The target is the DUF3052 domain-containing protein from a Candidatus Saccharibacteria bacterium: MARYSDKSLVNKLGLKTDMTSMFLHAPDEYYEALGIPVQLSDVKQYEFMHAFFTDKSRMAKEAPILVRNLADKGMLWISWPKKSAQKIVPSDITEQDLRDIFLPLGVVDIKVCAVTDVWSGLKFTWRKK
The starting binder is a nanobody, with residues numbered sequentially along the chain: DVQLVESGGGSVQAGGSLRLSCAASGRTFSIYSMAWFRQAPGKEREFVVAIIWSGGSTSYADSVKGRFTISVDNAKDTVYLQMNSLKPEDTAVYYCAAQALDLATGLFEMYWGLGTQVTVSS

In silico complex, binder last:
Amino acid sequence: MARYSDKSLVNKLGLKTDMTSMFLHAPDEYYEALGIPVQLSDVKQYEFMHAFFTDKSRMAKEAPILVRNLADKGMLWISWPKKSAQKIVPSDITEQDLRDIFLPLGVVDIKVCAVTDVWSGLKFTWRKK
Amino acid sequence: DVQLVESGGGSVQAGGSLRLSCAASGRTFSIYSMAWFRQAPGKEREFVVAIIWSGGSTSYADSVKGRFTISVDNAKDTVYLQMNSLKPEDTAVYYCAAQALDLATGLFEMYWGLGTQVTVSS
Repeated sequence: MARYSDKSLVNKLGLKTDMTSMFLHAPDEYYEALGIPVQLSDVKQYEFMHAFFTDKSRMAKEAPILVRNLADKGMLWISWPKKSAQKIVPSDITEQDLRDIFLPLGVVDIKVCAVTDVWSGLKFTWRKK
Repeated sequence: DVQLVESGGGSVQAGGSLRLSCAASGRTFSIYSMAWFRQAPGKEREFVVAIIWSGGSTSYADSVKGRFTISVDNAKDTVYLQMNSLKPEDTAVYYCAAQALDLATGLFEMYWGLGTQVTVSS
């Protein structure tokens, strides 16, 4: 029974098939659940980005790059393993680490949800002035 | 900053097979996805297949599903396209494309190879 048949993941994330999108470090189960074809977009900035991290140091290093490639009004989802999944996917990341790393870059968190049984997600958008 | 070199093109009879390769080289810091496109004479370039570099998720155009298979060799920074049951309609120049992070600019860029000719005769 594959979770990709649950349309709610695409709706939870706000992903539409006509969006320019970029997926980084995503596990196979995410693509299966998402159910949307992979395509390359020849664009400079992305309307939808979703990156997965287990290592806080790597997340901190890559965060400025992700935000730099985020389109004006774009959605940036960042995922990290649930506390309950630590034995499956060990991680040193907490939800507050996401805020500590991303908020200084000019984005603000607006939504949290379970992405899969293993992964949590926090949605960022550009901070309004 | 990324150079893509295709190989494996050639002529084959309908029903035959070819295997294309695309090797990435140069100073690339992260390849995120790679794809094959093709352009037949007098037509616009069209999508064939893409693969996410990590994890291996794939997406195929309907016209090639079941006949073409994409795969990667991460150790060689190379993507392959196995083309089976070839038809005259598959005749085209096949281009490799990569979406990669340019560490000099901090932006994702799309890189293109020069193409390799595939000719399928009836």
Every structure described here, and every gain, loss or tie in binding, is a computed estimate and not a laboratory measurement.

Problem. The parent is always the best design so far, here the starting nanobody. With respect to the target, is the mutant carrying Leu101 to Glu and Glu109 to Asp, both in CDR3, predicted to be an improvement on the parent?

Solution. No, a large step backward by prediction, so the parent stays. In the parent, Leu101 rests against the target's Ile65, and Glu109 forms a salt bridge with the target's Lys44. The mutant has no reliable modelled placement, so its own contacts are unknown. A likely factor is the negative charge that Glu101 would bring to greasy Ile65, though the shortened acid at 109 may matter too.

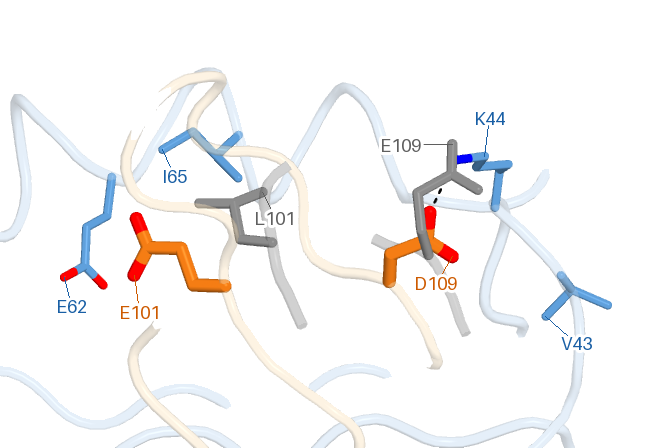
Close-up of Leu101 to Glu and Glu109 to Asp, with the old side chains in gray, the new ones in orange and the target's Val43, Lys44, Glu62 and Ile65 in blue. Only one of the repeated predictions is pictured each time, with dashes for its possible hydrogen bonds; some don't hold up in repeat predictions, and the text doesn't count them.

Problem. Describe the predicted binding consequence of Ser54 to Asp with Gly55 to Ser, two neighbors in CDR2.

Solution. Improvement, and a large one; this mutant becomes the parent. The contacts at the changed sites do not explain it. Ser54 and Gly55 only grazed the target's His25 and Asp28, and their replacements hold no lasting contact. What changes is the modelled pose: the binder's Phe37 now meets the target's Val38 and Leu40, while Ser33 and Ala35 leave Leu40. Which substitution deserves the credit is unknown.

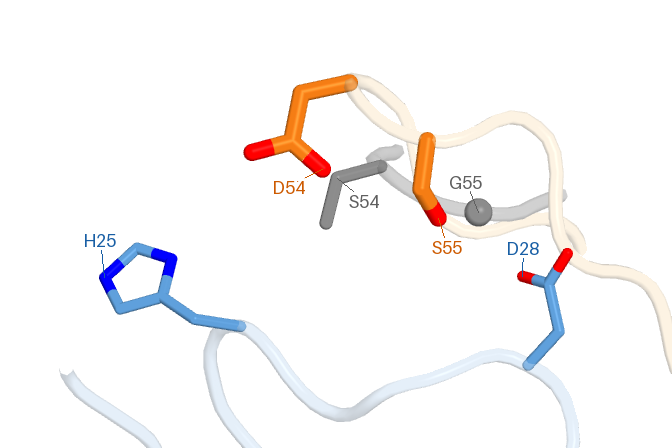
Close-up of Ser54 to Asp and Gly55 to Ser beside the target's His25 and Asp28.

Problem. Explain whether the mutant with Tyr32 to Val in CDR1 and Gly106 to Gln in CDR3 is predicted to gain or lose affinity compared with the parent.

Solution. It is predicted to lose affinity, and the parent is kept. Tyr32 touches the target's Met22, Phe23 and Leu24, and its side chain hydrogen-bonds to the backbone of Phe23. Val32 retains only Leu24, probably because it is smaller and has no hydroxyl. At 106, the binder's backbone hydrogen bond moves from the target's Asn69 to Arg68. The pose shifts as well, so the loss cannot be assigned to one site.

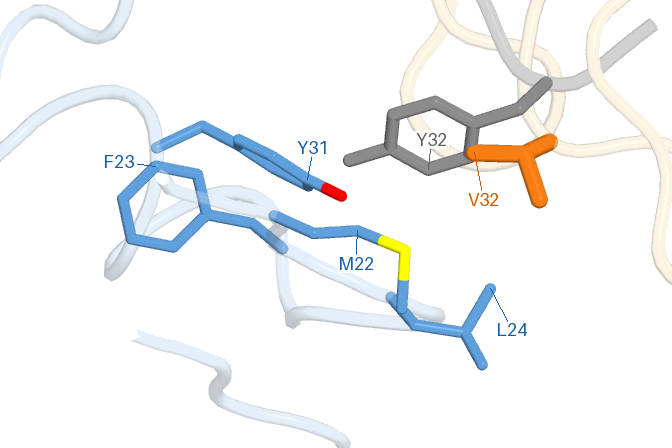
Close-up of Tyr32 to Val beside the target's Met22, Phe23, Leu24 and Tyr31.

Problem. Does predicted binding survive Ser57 to Gly in CDR2, together with Gly106 to Leu and Leu107 to Tyr in CDR3, intact?

Solution. No, it is expected to weaken, and the parent remains. Ser57 hydrogen-bonds to the target's Asp28 and leans on Tyr31; Gly57, with no side chain to offer, holds neither. The CDR3 sites look unchanged: residue 106 keeps its backbone hydrogen bond to Asn69, and residue 107 still lies against Arg68. The contacts therefore point toward position 57, but the three substitutions were made together and the pose moved.

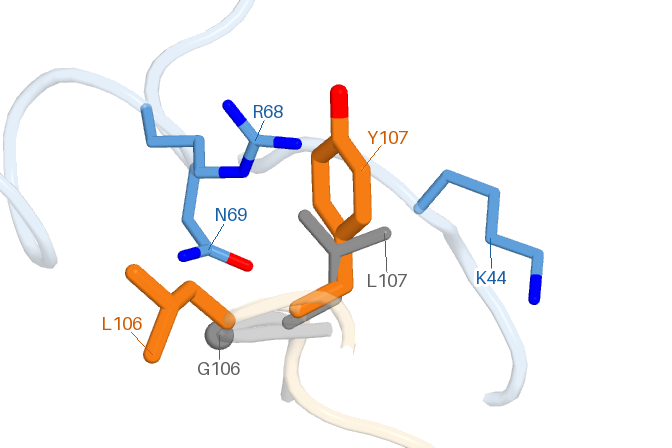
Close-up of Gly106 to Leu and Leu107 to Tyr beside the target's Lys44, Arg68 and Asn69.

Problem. Indicate whether Leu101 to Tyr plus Phe108 to Met, both in CDR3, is predicted to raise, lower or preserve binding to the target.

Solution. Lowers it, by a large predicted margin; the parent is unchanged. Leu101 sits on the target's Ile65. Phe108 reaches Met22, Leu24, Tyr46 and Asn69, and its backbone hydrogen-bonds to Asn69. The model cannot place the mutant with confidence, so no new contacts can be read. Met is greasy but lacks an aromatic ring, which may leave Phe108's site poorly filled. Tyr101 could be equally to blame.

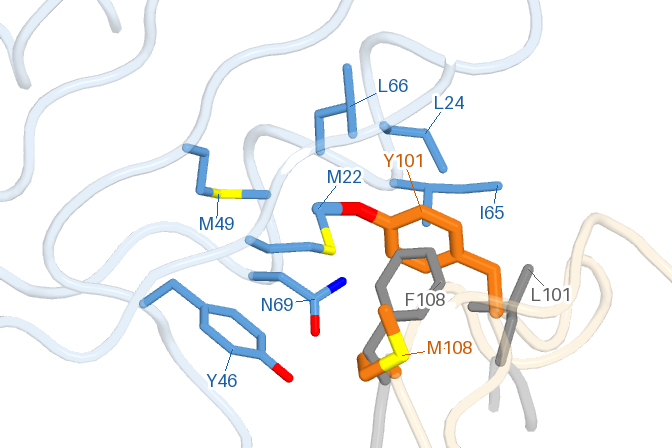
Close-up of Leu101 to Tyr and Phe108 to Met beside the target's Met22, Leu24, Tyr46, Met49, Ile65, Leu66 and Asn69.

Problem. With respect to the target, is the mutant with Tyr32 to Ile, Ser57 to Gly and Leu107 to Tyr predicted to be an improvement on the parent?

Solution. No, a step backward in the computed ranking, so the parent stands. Ile32 still touches the target's Met22 and Leu24 but loses Phe23 and the hydrogen bond to its backbone. Gly57 gives up Asp28 and Tyr31, keeping only a glancing contact with Val38. Tyr107 stays against Arg68, as Leu107 did. Lost polar side chains at 32 and 57 are a plausible cause, though neither can be blamed alone.

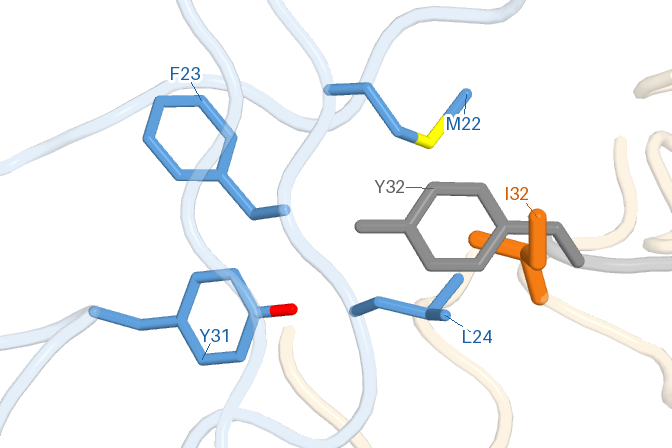
Close-up of Tyr32 to Ile beside the target's Met22, Phe23, Leu24 and Tyr31.

Problem. Describe the predicted binding consequence of Tyr32 to Phe in CDR1 with Ile52 to Met in CDR2.

Solution. Decline, and a large one; the parent is retained. Phe32 keeps the ring of Tyr32 but lacks the hydroxyl, so it cannot repeat the side-chain hydrogen bond to the backbone of the target's Phe23. That may contribute. Ile52, which contacts the target's Tyr31 and Ile36, changes at the same time, and without a dependable pose the two effects cannot be told apart.

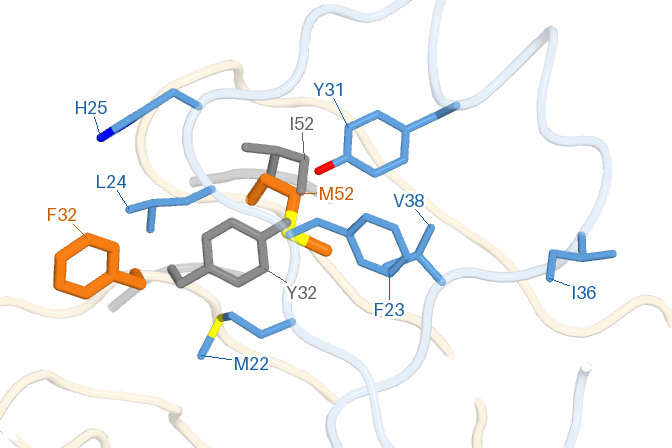
Close-up of Tyr32 to Phe and Ile52 to Met beside the target's Met22, Phe23, Leu24, His25, Tyr31, Ile36 and Val38.

Problem. Explain whether the mutant with Ser57 to Asp in CDR2 and Thr105 to Ile in CDR3 is predicted to gain or lose affinity compared with the parent.

Solution. It is predicted to lose affinity, by a large margin, and the parent holds. Ser57 hydrogen-bonds to the target's Asp28, so Asp57 would set one negative charge near another; repulsion is a reasonable suspicion. Thr105 contributes a backbone hydrogen bond to the target's Arg68, and whether Ile105 would keep it is unknown, since the modelled placement is unreliable.

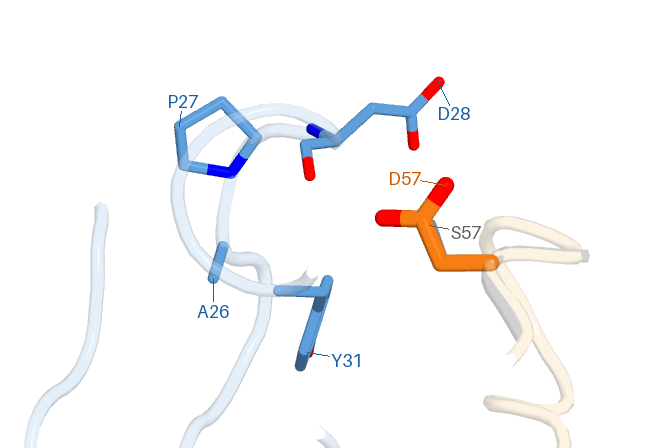
Close-up of Ser57 to Asp, the mutant laid onto the earlier design's pose, beside the target's Ala26, Pro27, Asp28 and Tyr31.

Problem. Does predicted binding survive Ser57 to Asp in CDR2 with Gly106 to Arg in CDR3 intact?

Solution. No, it is predicted to weaken greatly, and the parent stays. Asp57 again faces the target's Asp28, now with a different partner, so like charges remain a fair suspicion. Yet Arg106 is also new, replacing a Gly whose backbone hydrogen-bonds to the target's Asn69. With no trustworthy pose, the pair cannot be untangled.

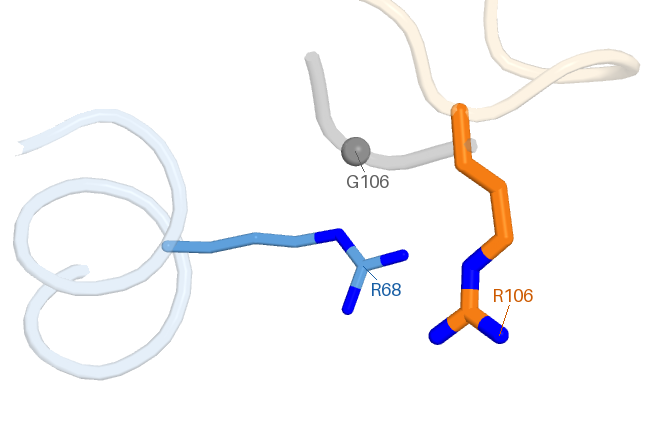
Close-up of Gly106 to Arg, the mutant laid onto the earlier design's pose, beside the target's Arg68.

Problem. Indicate whether Ile52 to Phe in CDR2, with Gly106 to Leu and Leu107 to Tyr in CDR3, is predicted to raise, lower or preserve binding.

Solution. Raises it, according to the prediction, and this mutant becomes the parent. Ile52 touched the target's Tyr31 and Ile36; Phe52 keeps Tyr31 and reaches Leu40, plausibly because its side chain is larger. Leu106 and Tyr107 preserve the contacts with Asn69 and Arg68. The same CDR3 pair appeared earlier in a weaker mutant alongside Ser57 to Gly, so its own worth remains unclear. Tyr32 loses its hydrogen bond to Phe23 here, so that bond is evidently not essential in the shifted pose.

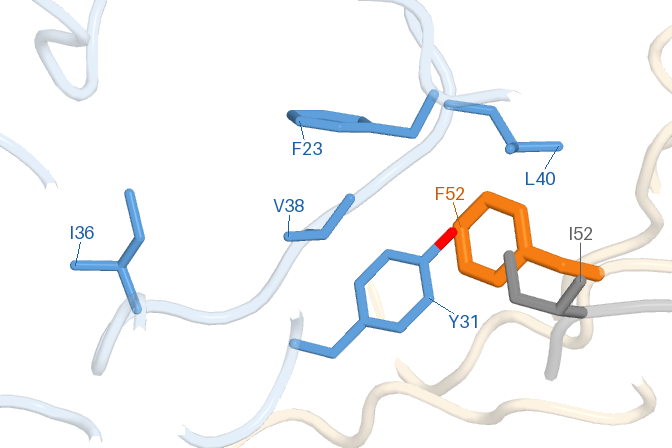
Close-up of Ile52 to Phe beside the target's Phe23, Tyr31, Ile36, Val38 and Leu40.

Problem. With respect to the target, is the mutant with Ser59 to Tyr in CDR2 and Leu101 to Phe in CDR3 predicted to be an improvement on the parent?

Solution. No, a large predicted step backward; the parent is kept. Ser59 lies against the target's Val38, and its side chain hydrogen-bonds to that residue's backbone. Tyr59 is much bulkier and may not fit there. Leu101, which rests on Ile65, is replaced by a larger aromatic residue in the same mutant. No dependable pose emerges, so the blame stays shared.

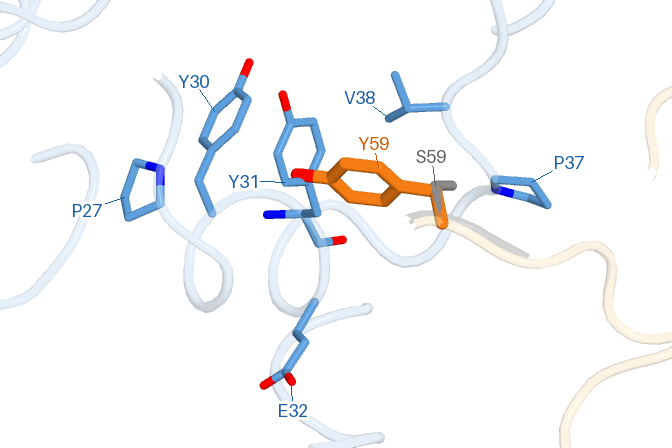
Close-up of Ser59 to Tyr, the mutant laid onto the earlier design's pose, beside the target's Pro27, Tyr30, Tyr31, Glu32, Pro37 and Val38.

Problem. Describe the predicted binding consequence of Phe52 to Ile with Ser57 to Thr, both in CDR2.

Solution. Decline, again a large one, and the parent remains. Phe52 touches the target's Tyr31 and Leu40; Ile52 meets Val38 instead, perhaps because it is smaller and not aromatic. Thr57 keeps the hydrogen bond to the Asp28 side chain and the contact with Tyr31, but loses the bond to Asp28's backbone. Both sites lose something, so the drop cannot be divided between them.

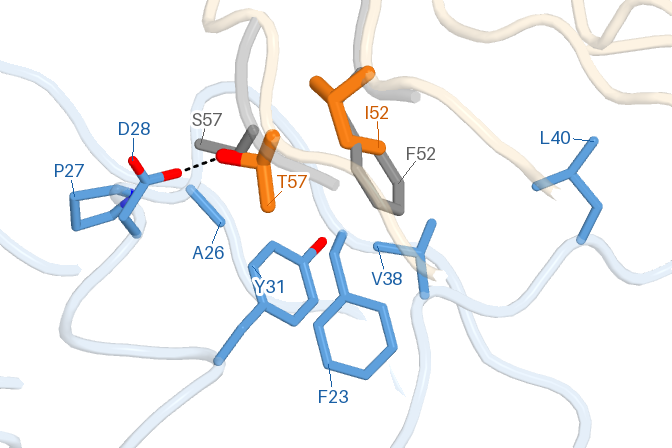
Close-up of Phe52 to Ile and Ser57 to Thr beside the target's Phe23, Ala26, Pro27, Asp28, Tyr31, Val38 and Leu40.

Problem. Explain whether the mutant with Asp54 to Leu and Ser59 to Phe in CDR2, plus Phe108 to Leu in CDR3, is predicted to gain or lose affinity compared with the parent.

Solution. It is predicted to lose affinity, by a large margin; the parent is unchanged. Asp54 had only a marginal contact with the target's His25. Ser59 held Val38, partly through a side-chain hydrogen bond to its backbone, and Phe108 touched Met22, Tyr46, Ile65 and Asn69. Leu108, like Met108 before it, is greasy but has no ring, which may matter. With three changes and no reliable pose, this stays a suspicion.

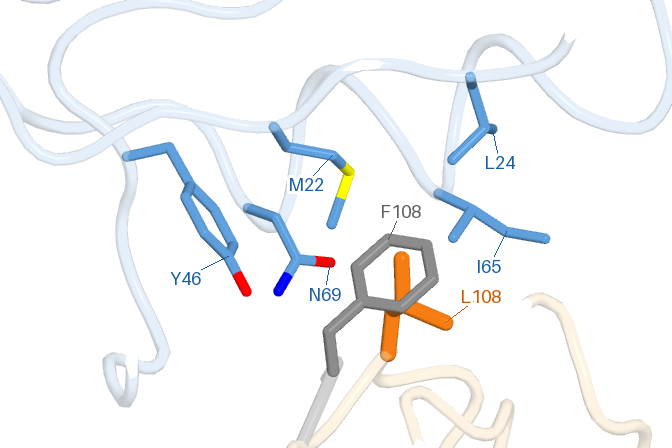
Close-up of Phe108 to Leu beside the target's Met22, Leu24, Tyr46, Ile65 and Asn69.

Problem. Does predicted binding survive Leu106 to Ile with Tyr107 to Ser, neighbors in CDR3, intact?

Solution. No, it is predicted to weaken greatly, so the parent holds. Tyr107 lies against the target's Arg68; Ser107, probably too small to replace it, merely grazes Ile65 and Asn69. Ile106 gains contact with Ile65, but its backbone hydrogen bond passes from Asn69 to Arg68. Nearby, Phe108 loses Tyr46. The two substitutions cannot be separated.

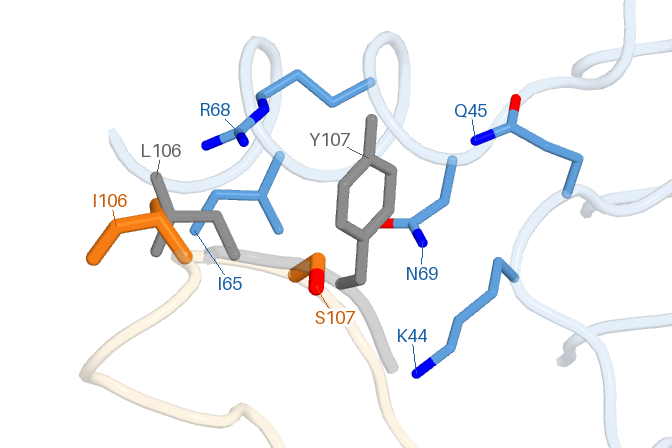
Close-up of Leu106 to Ile and Tyr107 to Ser beside the target's Lys44, Gln45, Ile65, Arg68 and Asn69.

Problem. Indicate whether Trp53 to Leu with Ser55 to Leu, both in CDR2, is predicted to raise, lower or preserve binding to the target.

Solution. Raises it, by prediction, and this mutant becomes the parent. Ser55 only brushed the target's Ala26, whereas Leu55 settles against His25, plausibly because it is larger and greasier. Residue 53 has no lasting contact before or after, so nothing visible explains its part. Phe52 also gains Val38. The contacts favor Leu55 as the source, without proving it.

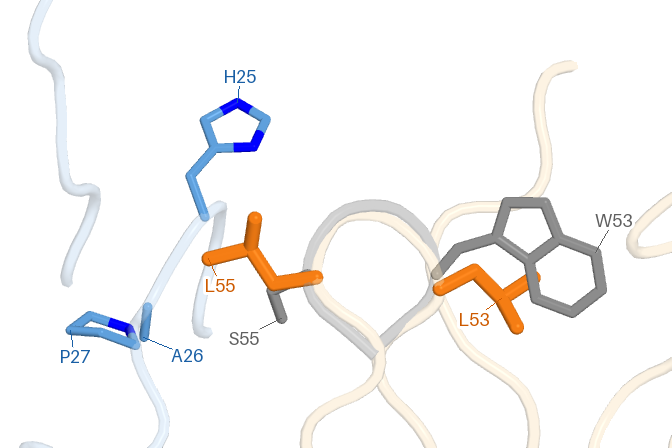
Close-up of Trp53 to Leu and Ser55 to Leu beside the target's His25, Ala26 and Pro27.

Problem. With respect to the target, is the mutant with Asp54 to Pro in CDR2 and Thr105 to Leu in CDR3 predicted to be an improvement on the parent?

Solution. No, a step backward in the prediction, and the parent stays. In this parent, Asp54's side chain hydrogen-bonds to both the side chain and the backbone of the target's His25. Pro54 touches Tyr31 instead, and its nonpolar side chain cannot form those bonds, a likely cost. Residue 105 moves its backbone hydrogen bond from Arg68 to Asn69. The whole pose shifts, so the cause is not settled.

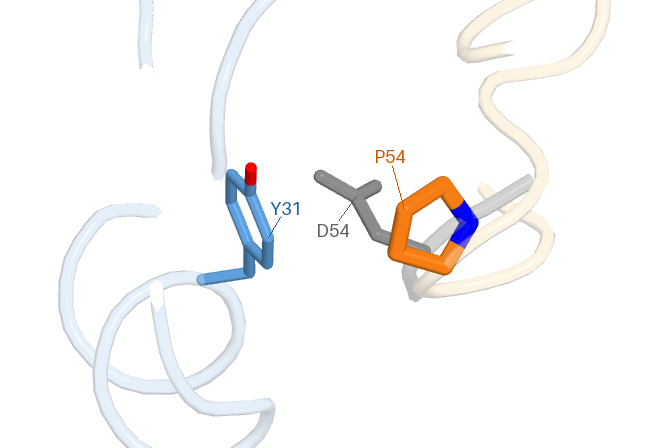
Close-up of Asp54 to Pro, the old binder laid onto the new pose, beside the target's Tyr31.

Problem. Describe the predicted binding consequence of Ala35 to Val in CDR1 with Leu101 to Arg in CDR3.

Solution. Decline, a large one, and the parent is retained. Ala35 touches the target's Leu40, and Leu101 rests on Ile65. Arg101 would place a charge beside that greasy residue, a plausible problem. Val35 is only slightly larger than Ala, but its effect cannot be excluded, because the mutant has no dependable pose.

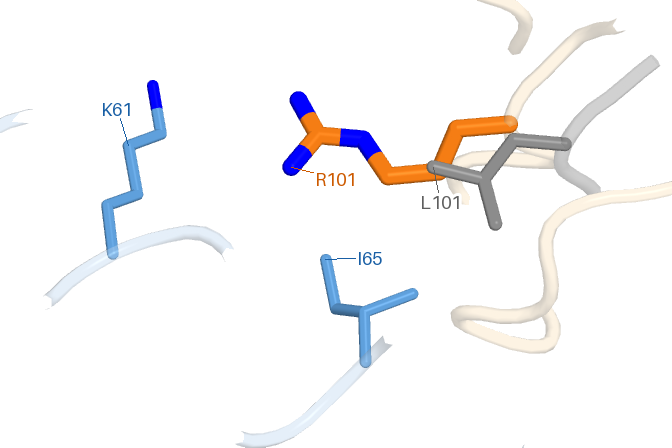
Close-up of Leu101 to Arg beside the target's Lys61 and Ile65.

Problem. Explain whether the mutant with Ser33 to Thr in CDR1 and Tyr107 to Arg in CDR3 is predicted to gain or lose affinity compared with the parent.

Solution. It is predicted to lose affinity, and the parent remains. Both new residues keep the old contacts: Thr33 with the target's Leu40, Arg107 with Arg68. The losses appear elsewhere, where Phe52 leaves Leu40 and Gln99 drops its side-chain hydrogen bond to the backbone of Ser41. Arg107 does bring a positive charge up to Arg68, and repulsion may contribute, though Thr33 is not cleared.

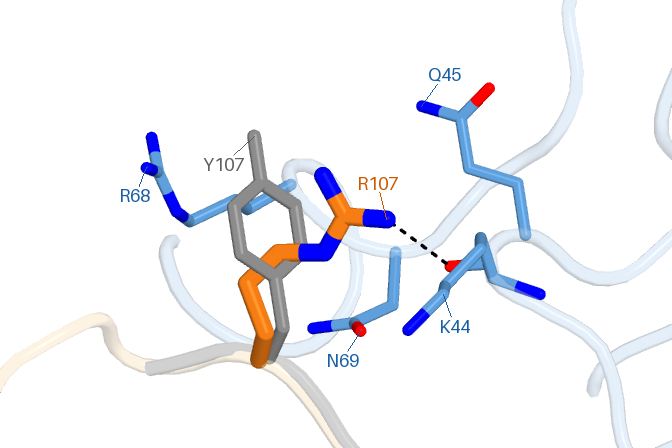
Close-up of Tyr107 to Arg beside the target's Lys44, Gln45, Arg68 and Asn69.

The overall best is therefore the mutant that brought in Leu53 and Leu55, which also carries Asp54, Phe52, Leu106 and Tyr107 from earlier rounds. It is predicted to bind far better than the starting nanobody: DVQLVESGGGSVQAGGSLRLSCAASGRTFSIYSMAWFRQAPGKEREFVVAIFLDLGSTSYADSVKGRFTISVDNAKDTVYLQMNSLKPEDTAVYYCAAQALDLATLYFEMYWGLGTQVTVSS

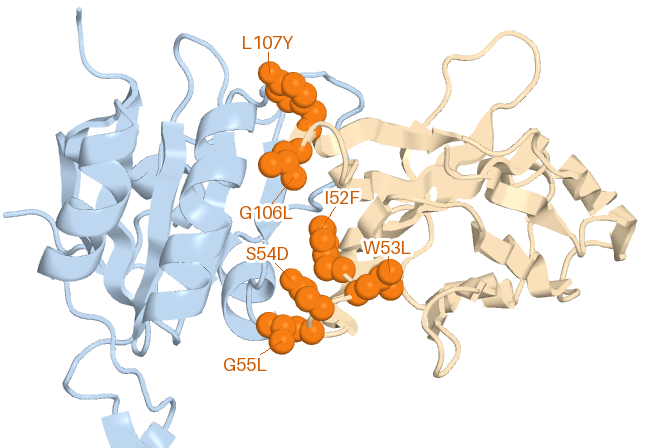
The whole final complex, with the target in pale blue, the binder in pale orange and the side chains that differ from the start as orange spheres.

What does this target want from a binder? The predictions favor a greasy core in CDR3. Leu101 belongs against the target's Ile65: Glu, Tyr, Phe and Arg all coincided with large losses, though always beside another change. Phe108 should probably stay aromatic, since Met and Leu both fared badly in combinations. Glu109 pairs with Lys44 and is worth keeping. At 107, Tyr suits Arg68 better than Ser or Arg appeared to, while Leu106 supports a backbone hydrogen bond to Asn69.

In CDR2, the predictions favor a large aromatic Phe52 near Tyr31, Val38 and Leu40, Asp54 to hydrogen-bond with His25, and Leu55 to cover it. Ser57 and Ser59 look best left small and polar. Gly, Asp and Thr at 57, and Tyr and Phe at 59, appeared only in weaker mutants. In CDR1, Tyr32 is the safer choice over Val, Ile or Phe, even though its hydrogen bond proved dispensable.

Avoid charge beside Ile65, a negative charge facing Asp28, and bulk at Ser59. Because every mutant combined substitutions, these are leanings to test one at a time, not settled rules.